# Editing a minibinder against a pyridoxamine 5'-phosphate oxidase family protein

Target sequence: MCQRAWSKRDIRPCSTGRTAASVKAMETLTHDECVQLLQYQSFVGRVGFIVDGRPLVLPVNYLAEDDGIVFCTESGTKLSALSAGAPVAFEVDASRPLYHSGWSVVVQGTAREIVDPVQLDRLRRGPLKSWAVHPSEHWVRISIDEISGRKLPES

Starting binder: MTVVIPRDDFDDIVFEARSSVSGMDNDAYERALAKELFKRYGDGFKDLYDLLDSDDDVRVELEFFRNDDGNFVAVIHIEDKDGNIYVPTVIIQ

This is the structural model for those sequences.
Amino acid sequence: MCQRAWSKRDIRPCSTGRTAASVKAMETLTHDECVQLLQYQSFVGRVGFIVDGRPLVLPVNYLAEDDGIVFCTESGTKLSALSAGAPVAFEVDASRPLYHSGWSVVVQGTAREIVDPVQLDRLRRGPLKSWAVHPSEHWVRISIDEISGRKLPES
Amino acid sequence: MTVVIPRDDFDDIVFEARSSVSGMDNDAYERALAKELFKRYGDGFKDLYDLLDSDDDVRVELEFFRNDDGNFVAVIHIEDKDGNIYVPTVIIQ
Repeated sequence: MCQRAWSKRDIRPCSTGRTAASVKAMETLTHDECVQLLQYQSFVGRVGFIVDGRPLVLPVNYLAEDDGIVFCTESGTKLSALSAGAPVAFEVDASRPLYHSGWSVVVQGTAREIVDPVQLDRLRRGPLKSWAVHPSEHWVRISIDEISGRKLPES
Repeated sequence: MTVVIPRDDFDDIVFEARSSVSGMDNDAYERALAKELFKRYGDGFKDLYDLLDSDDDVRVELEFFRNDDGNFVAVIHIEDKDGNIYVPTVIIQ
């Protein structure tokens, strides 16, 4: 089946709580755990933001620094929405199938384009594979205004 | 097996691992990070480096936390194609 039109979903909402002896509970991550996961355990995150009144999610390769989360994007409507102090969410997660566990971290922050030449020079030398002097290259920083996380602990 | 490495050396390893992958594949990043660790600190890790350098379908997951002594720790969970489990540990100072 090379093409499939969207059909009616068989939706089975489960709103009833169930207590099971073997069900594991999610644990809250500490601030330091969230920062460590952002910094070292992941390479890809998702930026949530508003463009023309509509929510969008943009997957990015990111770098977590002391003063925020940094990523590259191209010129256009998305950059315009992200460049001048927009409120955003940033999310990173992983599942851990070997140990039936996983985690997620969410940042609430403010996105601004980085225009300081000293910062840009440093970032272009960094691990995000700085695209040396591309006309469409723009760097955005998300401040970490709030950070929270949850994990499903290992068995 | 536990190895202790300086923080600056670990940051270099992270730099190399991030530089060696592209796209949106976090599993590739975790594998690259583990492989670079084993390459650089490989006296006890040579067999694991060879495993990750092979064509075998090997699963790699990294876990970071602070231990009771306050050290930053990376635990590398590896399952090979035959289901064998290896859990080398790196203390980062």

The site on this oxidase family protein includes target residues Q36 to V44, a strand around N61, a patch at R96, L98 and Y99, and a loop bearing P127. The 93-residue binder meets it with two helices, their connecting loop, and strands 2 and 3.

All structures and binding effects here are inferred by computation, not measured. Each candidate is made from, and compared with, the best design so far, called the parent.

## R18F and Y29F

Problem: What happens when phenylalanine replaces both R18 in helix 1 and Y29 in helix 2?

Solution: The pair is predicted to be strongly damaging. In the parent, R18 hydrogen-bonds to the target backbone at Q39, S42 and Y62, and Y29 does so at Y40. Phenylalanine's side chain cannot, a plausible cause, although the candidate has no reliable placement to inspect.

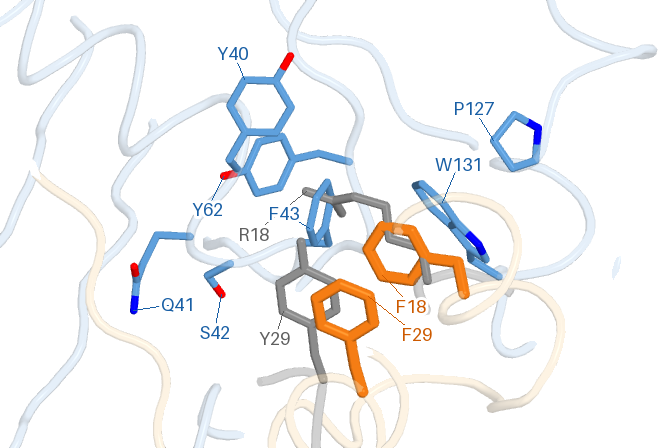
R18F and Y29F (old side chains gray, new orange) near target Y40, F43 and P127 (blue). Each close-up shows one of several predicted models, with close polar atoms joined by dashes; the text follows the consensus of the predictions, so the two can differ.

## V14F and E79D

Problem: How does V14F in helix 1 fare alongside E79D in strand 3?

Solution: The predicted effect is deleterious. V14 rests against target Y40, while E79 only grazes target L98. A ring may crowd Y40, but the new arrangement is too uncertain to assign blame.

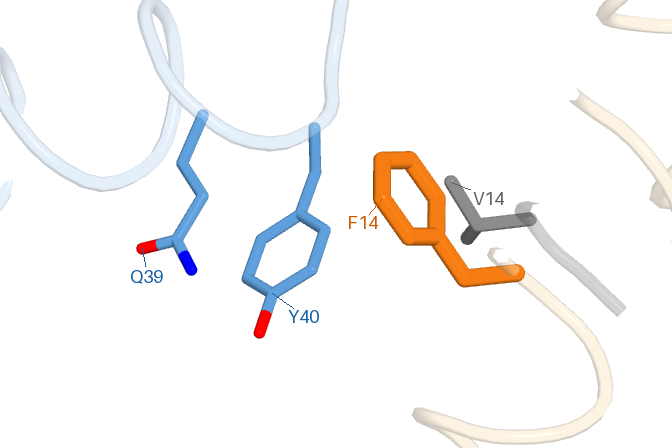
V14F beside target Q39 and Y40.

## R18K

Problem: Does R18K, exchanging one positive side chain for another in helix 1, matter?

Solution: It is predicted to be highly advantageous, and this candidate becomes the parent. K18 keeps the hydrogen bond to the target's Q39 backbone and the contact with P127, gives up the bonds to S42 and Y62, and settles against F43. Binder H77 also gains contact with target L98. Lysine's slimmer tip may fit this partly nonpolar spot better, outweighing the lost bonds.

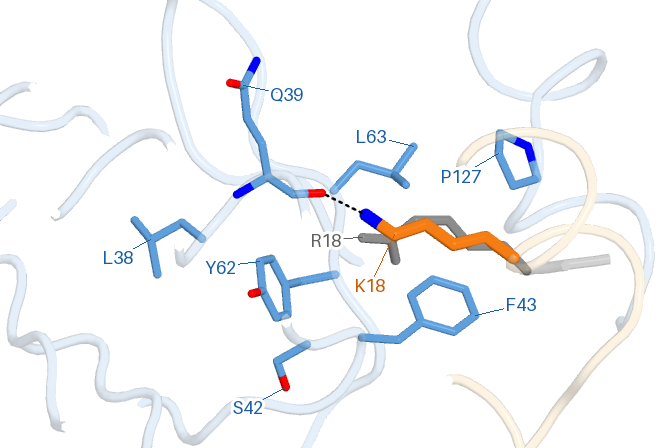
R18K among target Q39, S42, F43, Y62 and P127.

## F10G and E63A

Problem: What follows from trimming helix 1 with F10G and strand 2 with E63A?

Solution: This is predicted to be severely deleterious. In the parent, F10 lies against target Y40 and E63 against target Y99. No trustworthy complex emerges, so lost packing and a helix loosened by glycine are only possible explanations.

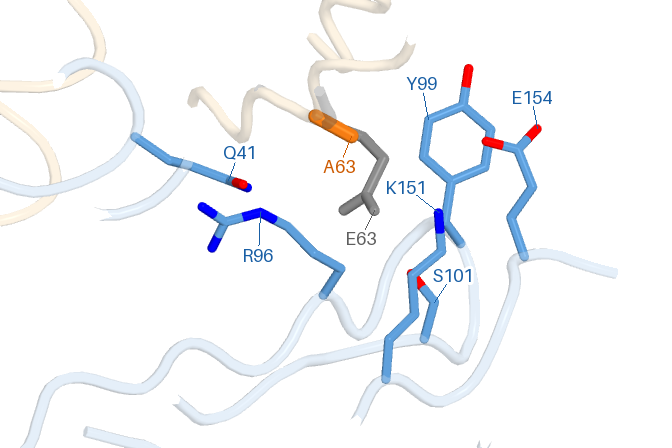
E63A, overlaid on the parent's pose, near target R96, Y99 and E154.

## R66N and E79L

Problem: What do R66N in strand 2 and E79L in strand 3 do together?

Solution: They are predicted to be beneficial, and both carry forward. N66 hydrogen-bonds to target Q36 as arginine does, and position 79 still only brushes target L98. Binder E30 gains a hydrogen bond to target Q41, while binder M24 and E61 lose touch with target N61 and L98, respectively. These contacts do not clearly explain the gain.

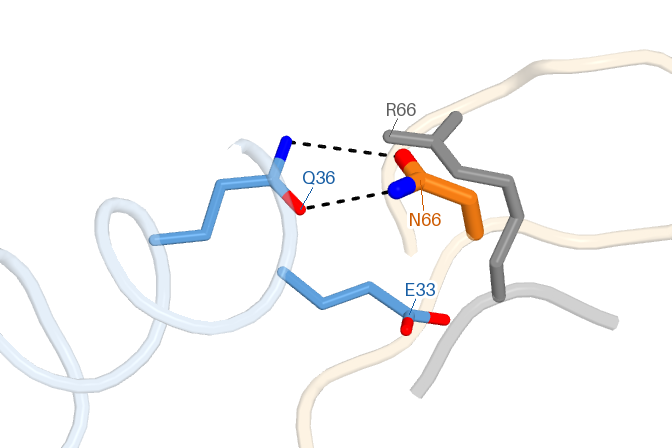
R66N beside target E33 and Q36.

## Y29H and F64N

Problem: How does the interface respond to the smaller, more polar side chains of Y29H in helix 2 and F64N in strand 2?

Solution: The combination is predicted to be very damaging. Y29 spans target Y40 through F43, whereas H29 touches only F43 and loses the bond to Y40's backbone. N64 hydrogen-bonds to target Q41 but abandons phenylalanine's packing against Y40. Uncovering Y40 is a likely cost of both edits.

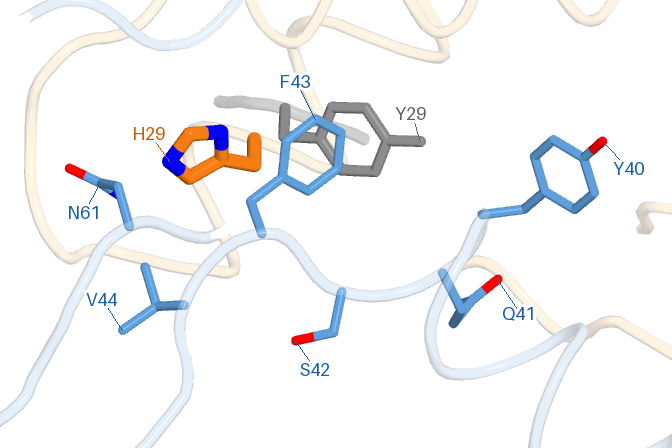
Y29H with target Y40 through V44.

## N26M and N66E

Problem: Where do N26M in helix 2 and N66E in strand 2 lead?

Solution: They are predicted to be strongly deleterious. M26 contacts target S42, F43 and V44, but lacks asparagine's hydrogen bonds to S42 and the F43 backbone. E66 loses the bond to target Q36 and sits near the likewise negative target E33. Missing bonds and repulsion could both contribute.

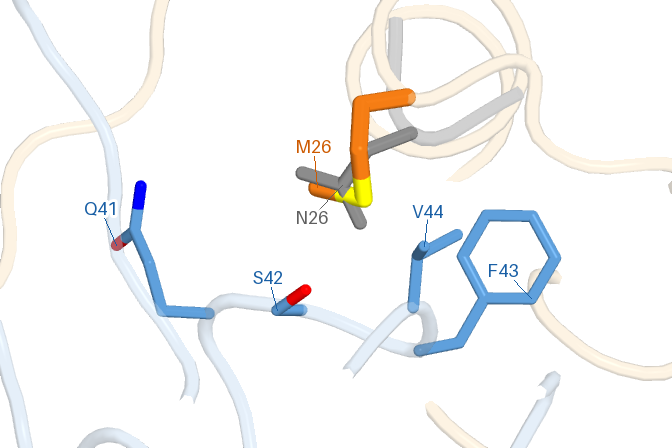
N26M beside target S42, F43 and V44.

## Y29K and N66T

Problem: What if helix 2 takes Y29K while strand 2 takes N66T?

Solution: A heavily damaging effect is predicted, and the binder cannot be placed with confidence. The parent's Y29 covers target Y40 through F43, and its N66 bonds to target Q36. Lysine probably cannot replace a broad ring tipped with a hydroxyl, though threonine may share responsibility.

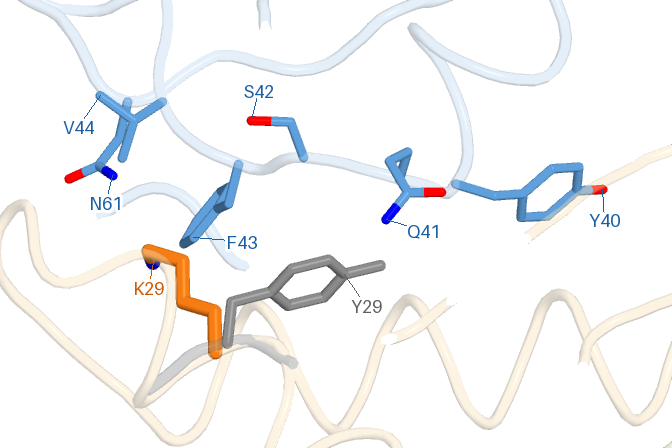
Y29K, overlaid on the parent's pose, with target Y40 through V44.

## R59L and F72H

Problem: Do R59L in strand 2 and F72H in strand 3 help or hurt?

Solution: Together they are predicted to be deleterious. L59 reaches target W6, S7 and I11, whereas arginine has no lasting partner. H72 adds a hydrogen bond to target Q36 but loses phenylalanine's contact with Y40. The new contacts apparently fail to repay that loss.

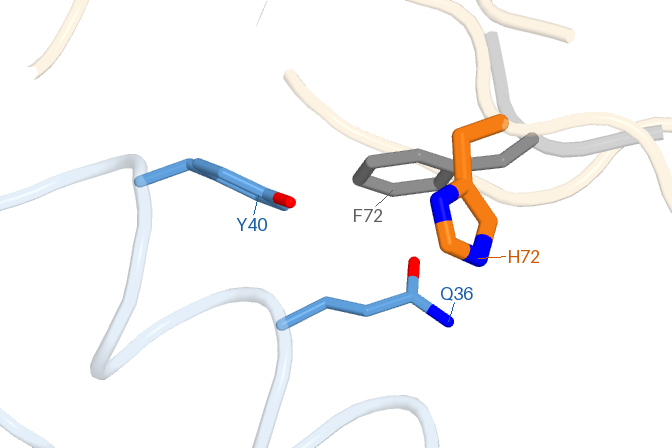
F72H with target Q36 and Y40.

## E63M

Problem: What comes of removing a negative charge from strand 2 with E63M?

Solution: The edit is predicted to be neutral, so the parent stays. Methionine replaces a like-charge encounter with target E154 by packing against it, but binder E30 loses its bond to target Q41. The changes may cancel, or the repulsion may be unimportant.

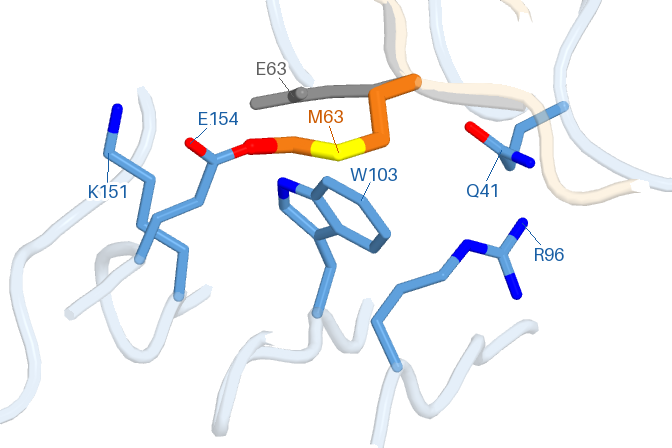
E63M near target R96, K151 and E154.

## E30W

Problem: How does a bulky ring, E30W, fare in helix 2?

Solution: It is predicted to be tolerated, without gain, and is not kept. E30 forms a salt bridge with target R96 and a hydrogen bond to Q41. Tryptophan instead bonds to Q41's backbone and leans on target A94, perhaps an even trade.

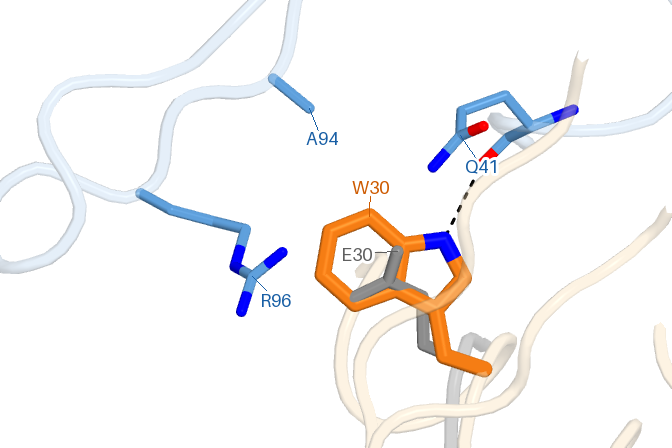
E30W among target Q41, A94 and R96.

## L62E and F72S

Problem: What is the effect of L62E in strand 2 with F72S in strand 3?

Solution: The pair is predicted to be damaging. The binder shifts, and position 62 keeps its backbone bond to target Q41 but loses the one to R96. S72 gives up phenylalanine's packing against target Q36 and Y40, and binder F64 also leaves Y40 and Q41. Reduced aromatic cover again seems a likely cause.

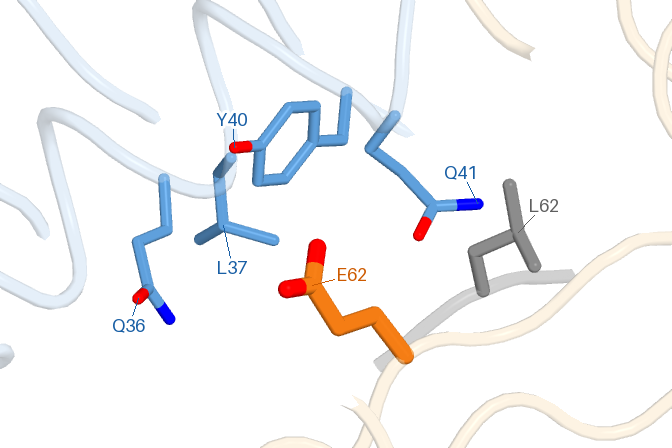
L62E near target Y40 and Q41, with the parent overlaid on the new pose.

## L62K and N66R

Problem: What happens when L62K and N66R add positive charge to strand 2?

Solution: The prediction is a deleterious change. K62 preserves the backbone bonds to target Q41 and R96. R66 exchanges the bond to target Q36 for a salt bridge with D32, and binder F72 comes off target Y40. A new salt bridge need not mean a better design.

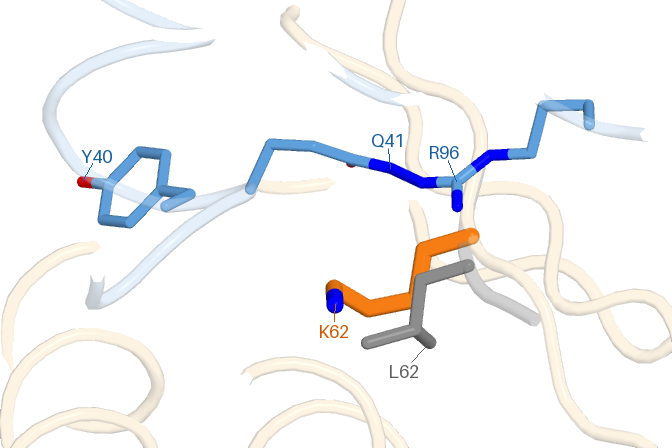
L62K beside target Y40, Q41 and R96.

## N26V

Problem: How does N26V in helix 2 do alone?

Solution: It is predicted to be damaging. Valine touches target V44 but forfeits the hydrogen bonds to target S42 and the F43 backbone. Methionine loses the same bonds, and this isolated edit strengthens the inference that they matter more than nonpolar contact here.

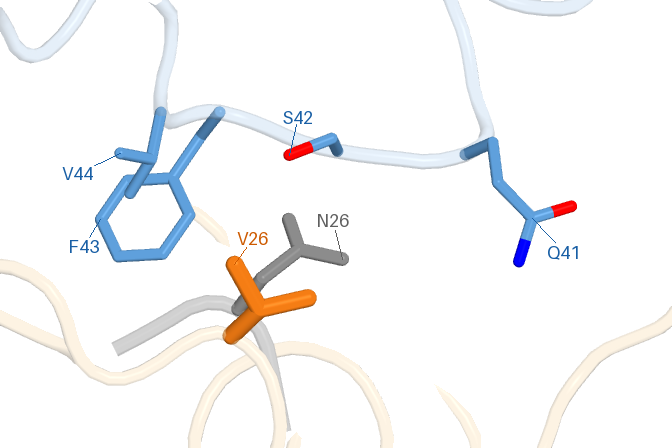
N26V with target S42, F43 and V44.

## L62M and E63N

Problem: What do the neighboring strand 2 edits L62M and E63N bring?

Solution: Their predicted effect is neutral, and the parent is unchanged. M62 adds packing against target Y40 and Q41 but drops the backbone bond to R96. N63 escapes the like charge of target E154 without finding a stable partner. Gains and losses appear to balance.

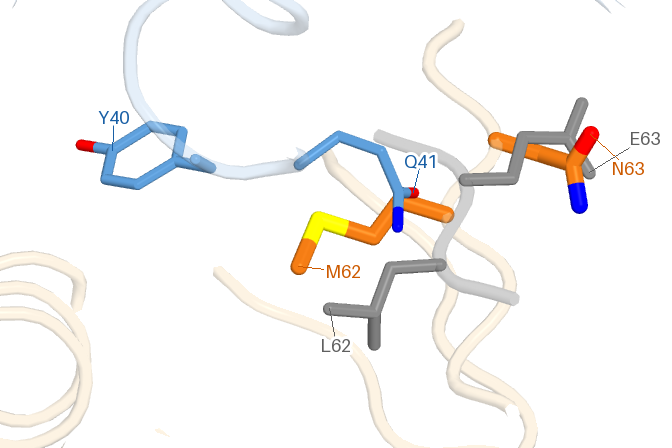
L62M and E63N near target Y40 and Q41, with the parent overlaid on the new pose.

## L62P and V75T

Problem: How do L62P in strand 2 and V75T in strand 3 affect the design?

Solution: They are predicted to be advantageous, and both enter the parent. P62 retains the backbone bonds to target Q41 and R96. Binder F64 gains a backbone bond to Q41, and binder N26 now contacts target V44. Position 75 has no steady partner on the target before or after. Proline may hold the strand in a suitable shape, but its effect cannot be separated from threonine's.

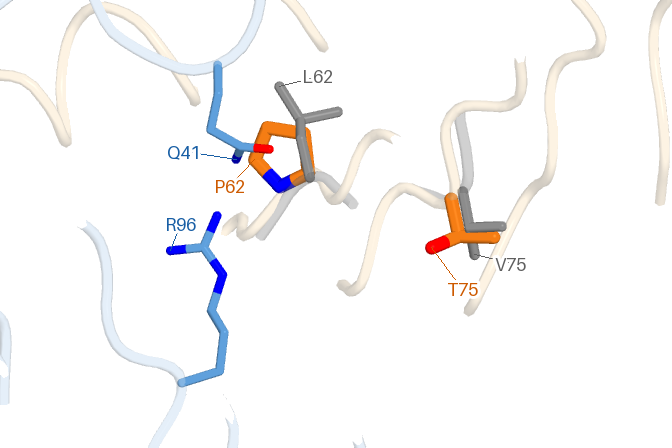
L62P and V75T with target Q41 and R96.

## G23L and P62Y

Problem: What results from enlarging side chains with G23L in the loop and P62Y in strand 2?

Solution: This candidate is predicted to be severely damaging. Y62 keeps the backbone bond to target R96, but both it and binder F64 lose theirs to target Q41. L23, like glycine, only skims target N61. Disrupted strand bonding or a loop strained without glycine could be responsible.

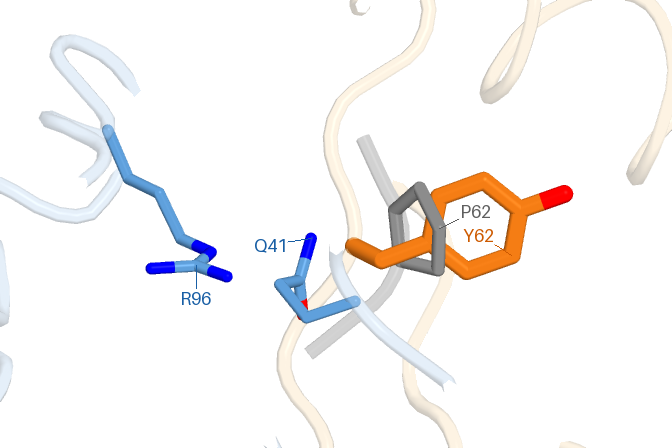
P62Y beside target Q41 and R96.

## N66R and H77Y

Problem: How does N66R in strand 2 combine with H77Y in strand 3?

Solution: The combination is predicted to be deleterious. R66 loses the hydrogen bond to target Q36 and scarcely reaches it. Y77 packs against target L98 as well as Y99, and bonds to Y99 through its backbone where histidine uses its side chain. Either edit could carry the cost.

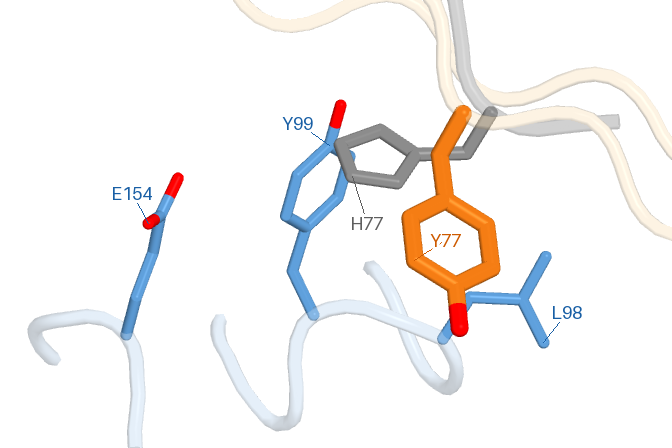
H77Y near target L98, Y99 and E154.

## The resulting design

The best design carries R18K, L62P, R66N, V75T and E79L. Together these are predicted to be highly beneficial relative to the start, with a confidently modelled interface.

Final binder: MTVVIPRDDFDDIVFEAKSSVSGMDNDAYERALAKELFKRYGDGFKDLYDLLDSDDDVRVEPEFFNNDDGNFVATIHILDKDGNIYVPTVIIQ

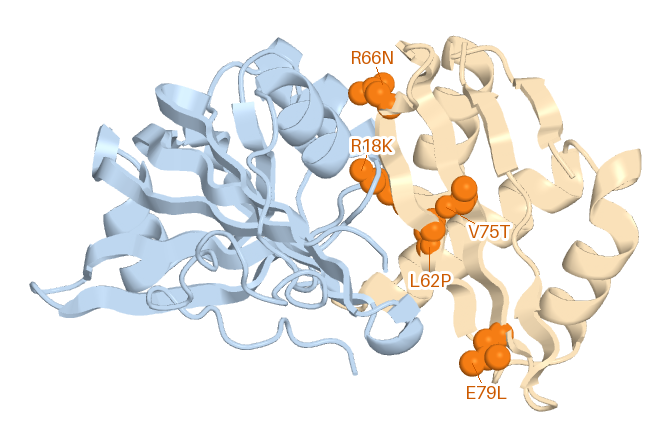
The final complex, with the target pale blue, the binder pale orange, and side chains that differ from the start as orange spheres.

## What this target wants

The predictions favor surrounding target Y40 with binder F10, V14, F64 and F72, while binder Y29 bonds to its backbone. They favor lysine over arginine at binder position 18, against target F43 and P127, and a hydrogen-bonding asparagine at 26. Those two preferences rest on isolated edits, the others on pairs.

Along binder strand 2, they favor backbone bonds to target Q41 and R96, which P62 accommodates, and a neutral asparagine at 66 facing target Q36. Binder positions 30 and 63 allow some variation.

They disfavor shrinking the aromatic side chains around target Y40, making binder position 26 nonpolar, and placing either charge at 66. New contacts at the margins do not appear to compensate for losses at target Y40 through F43.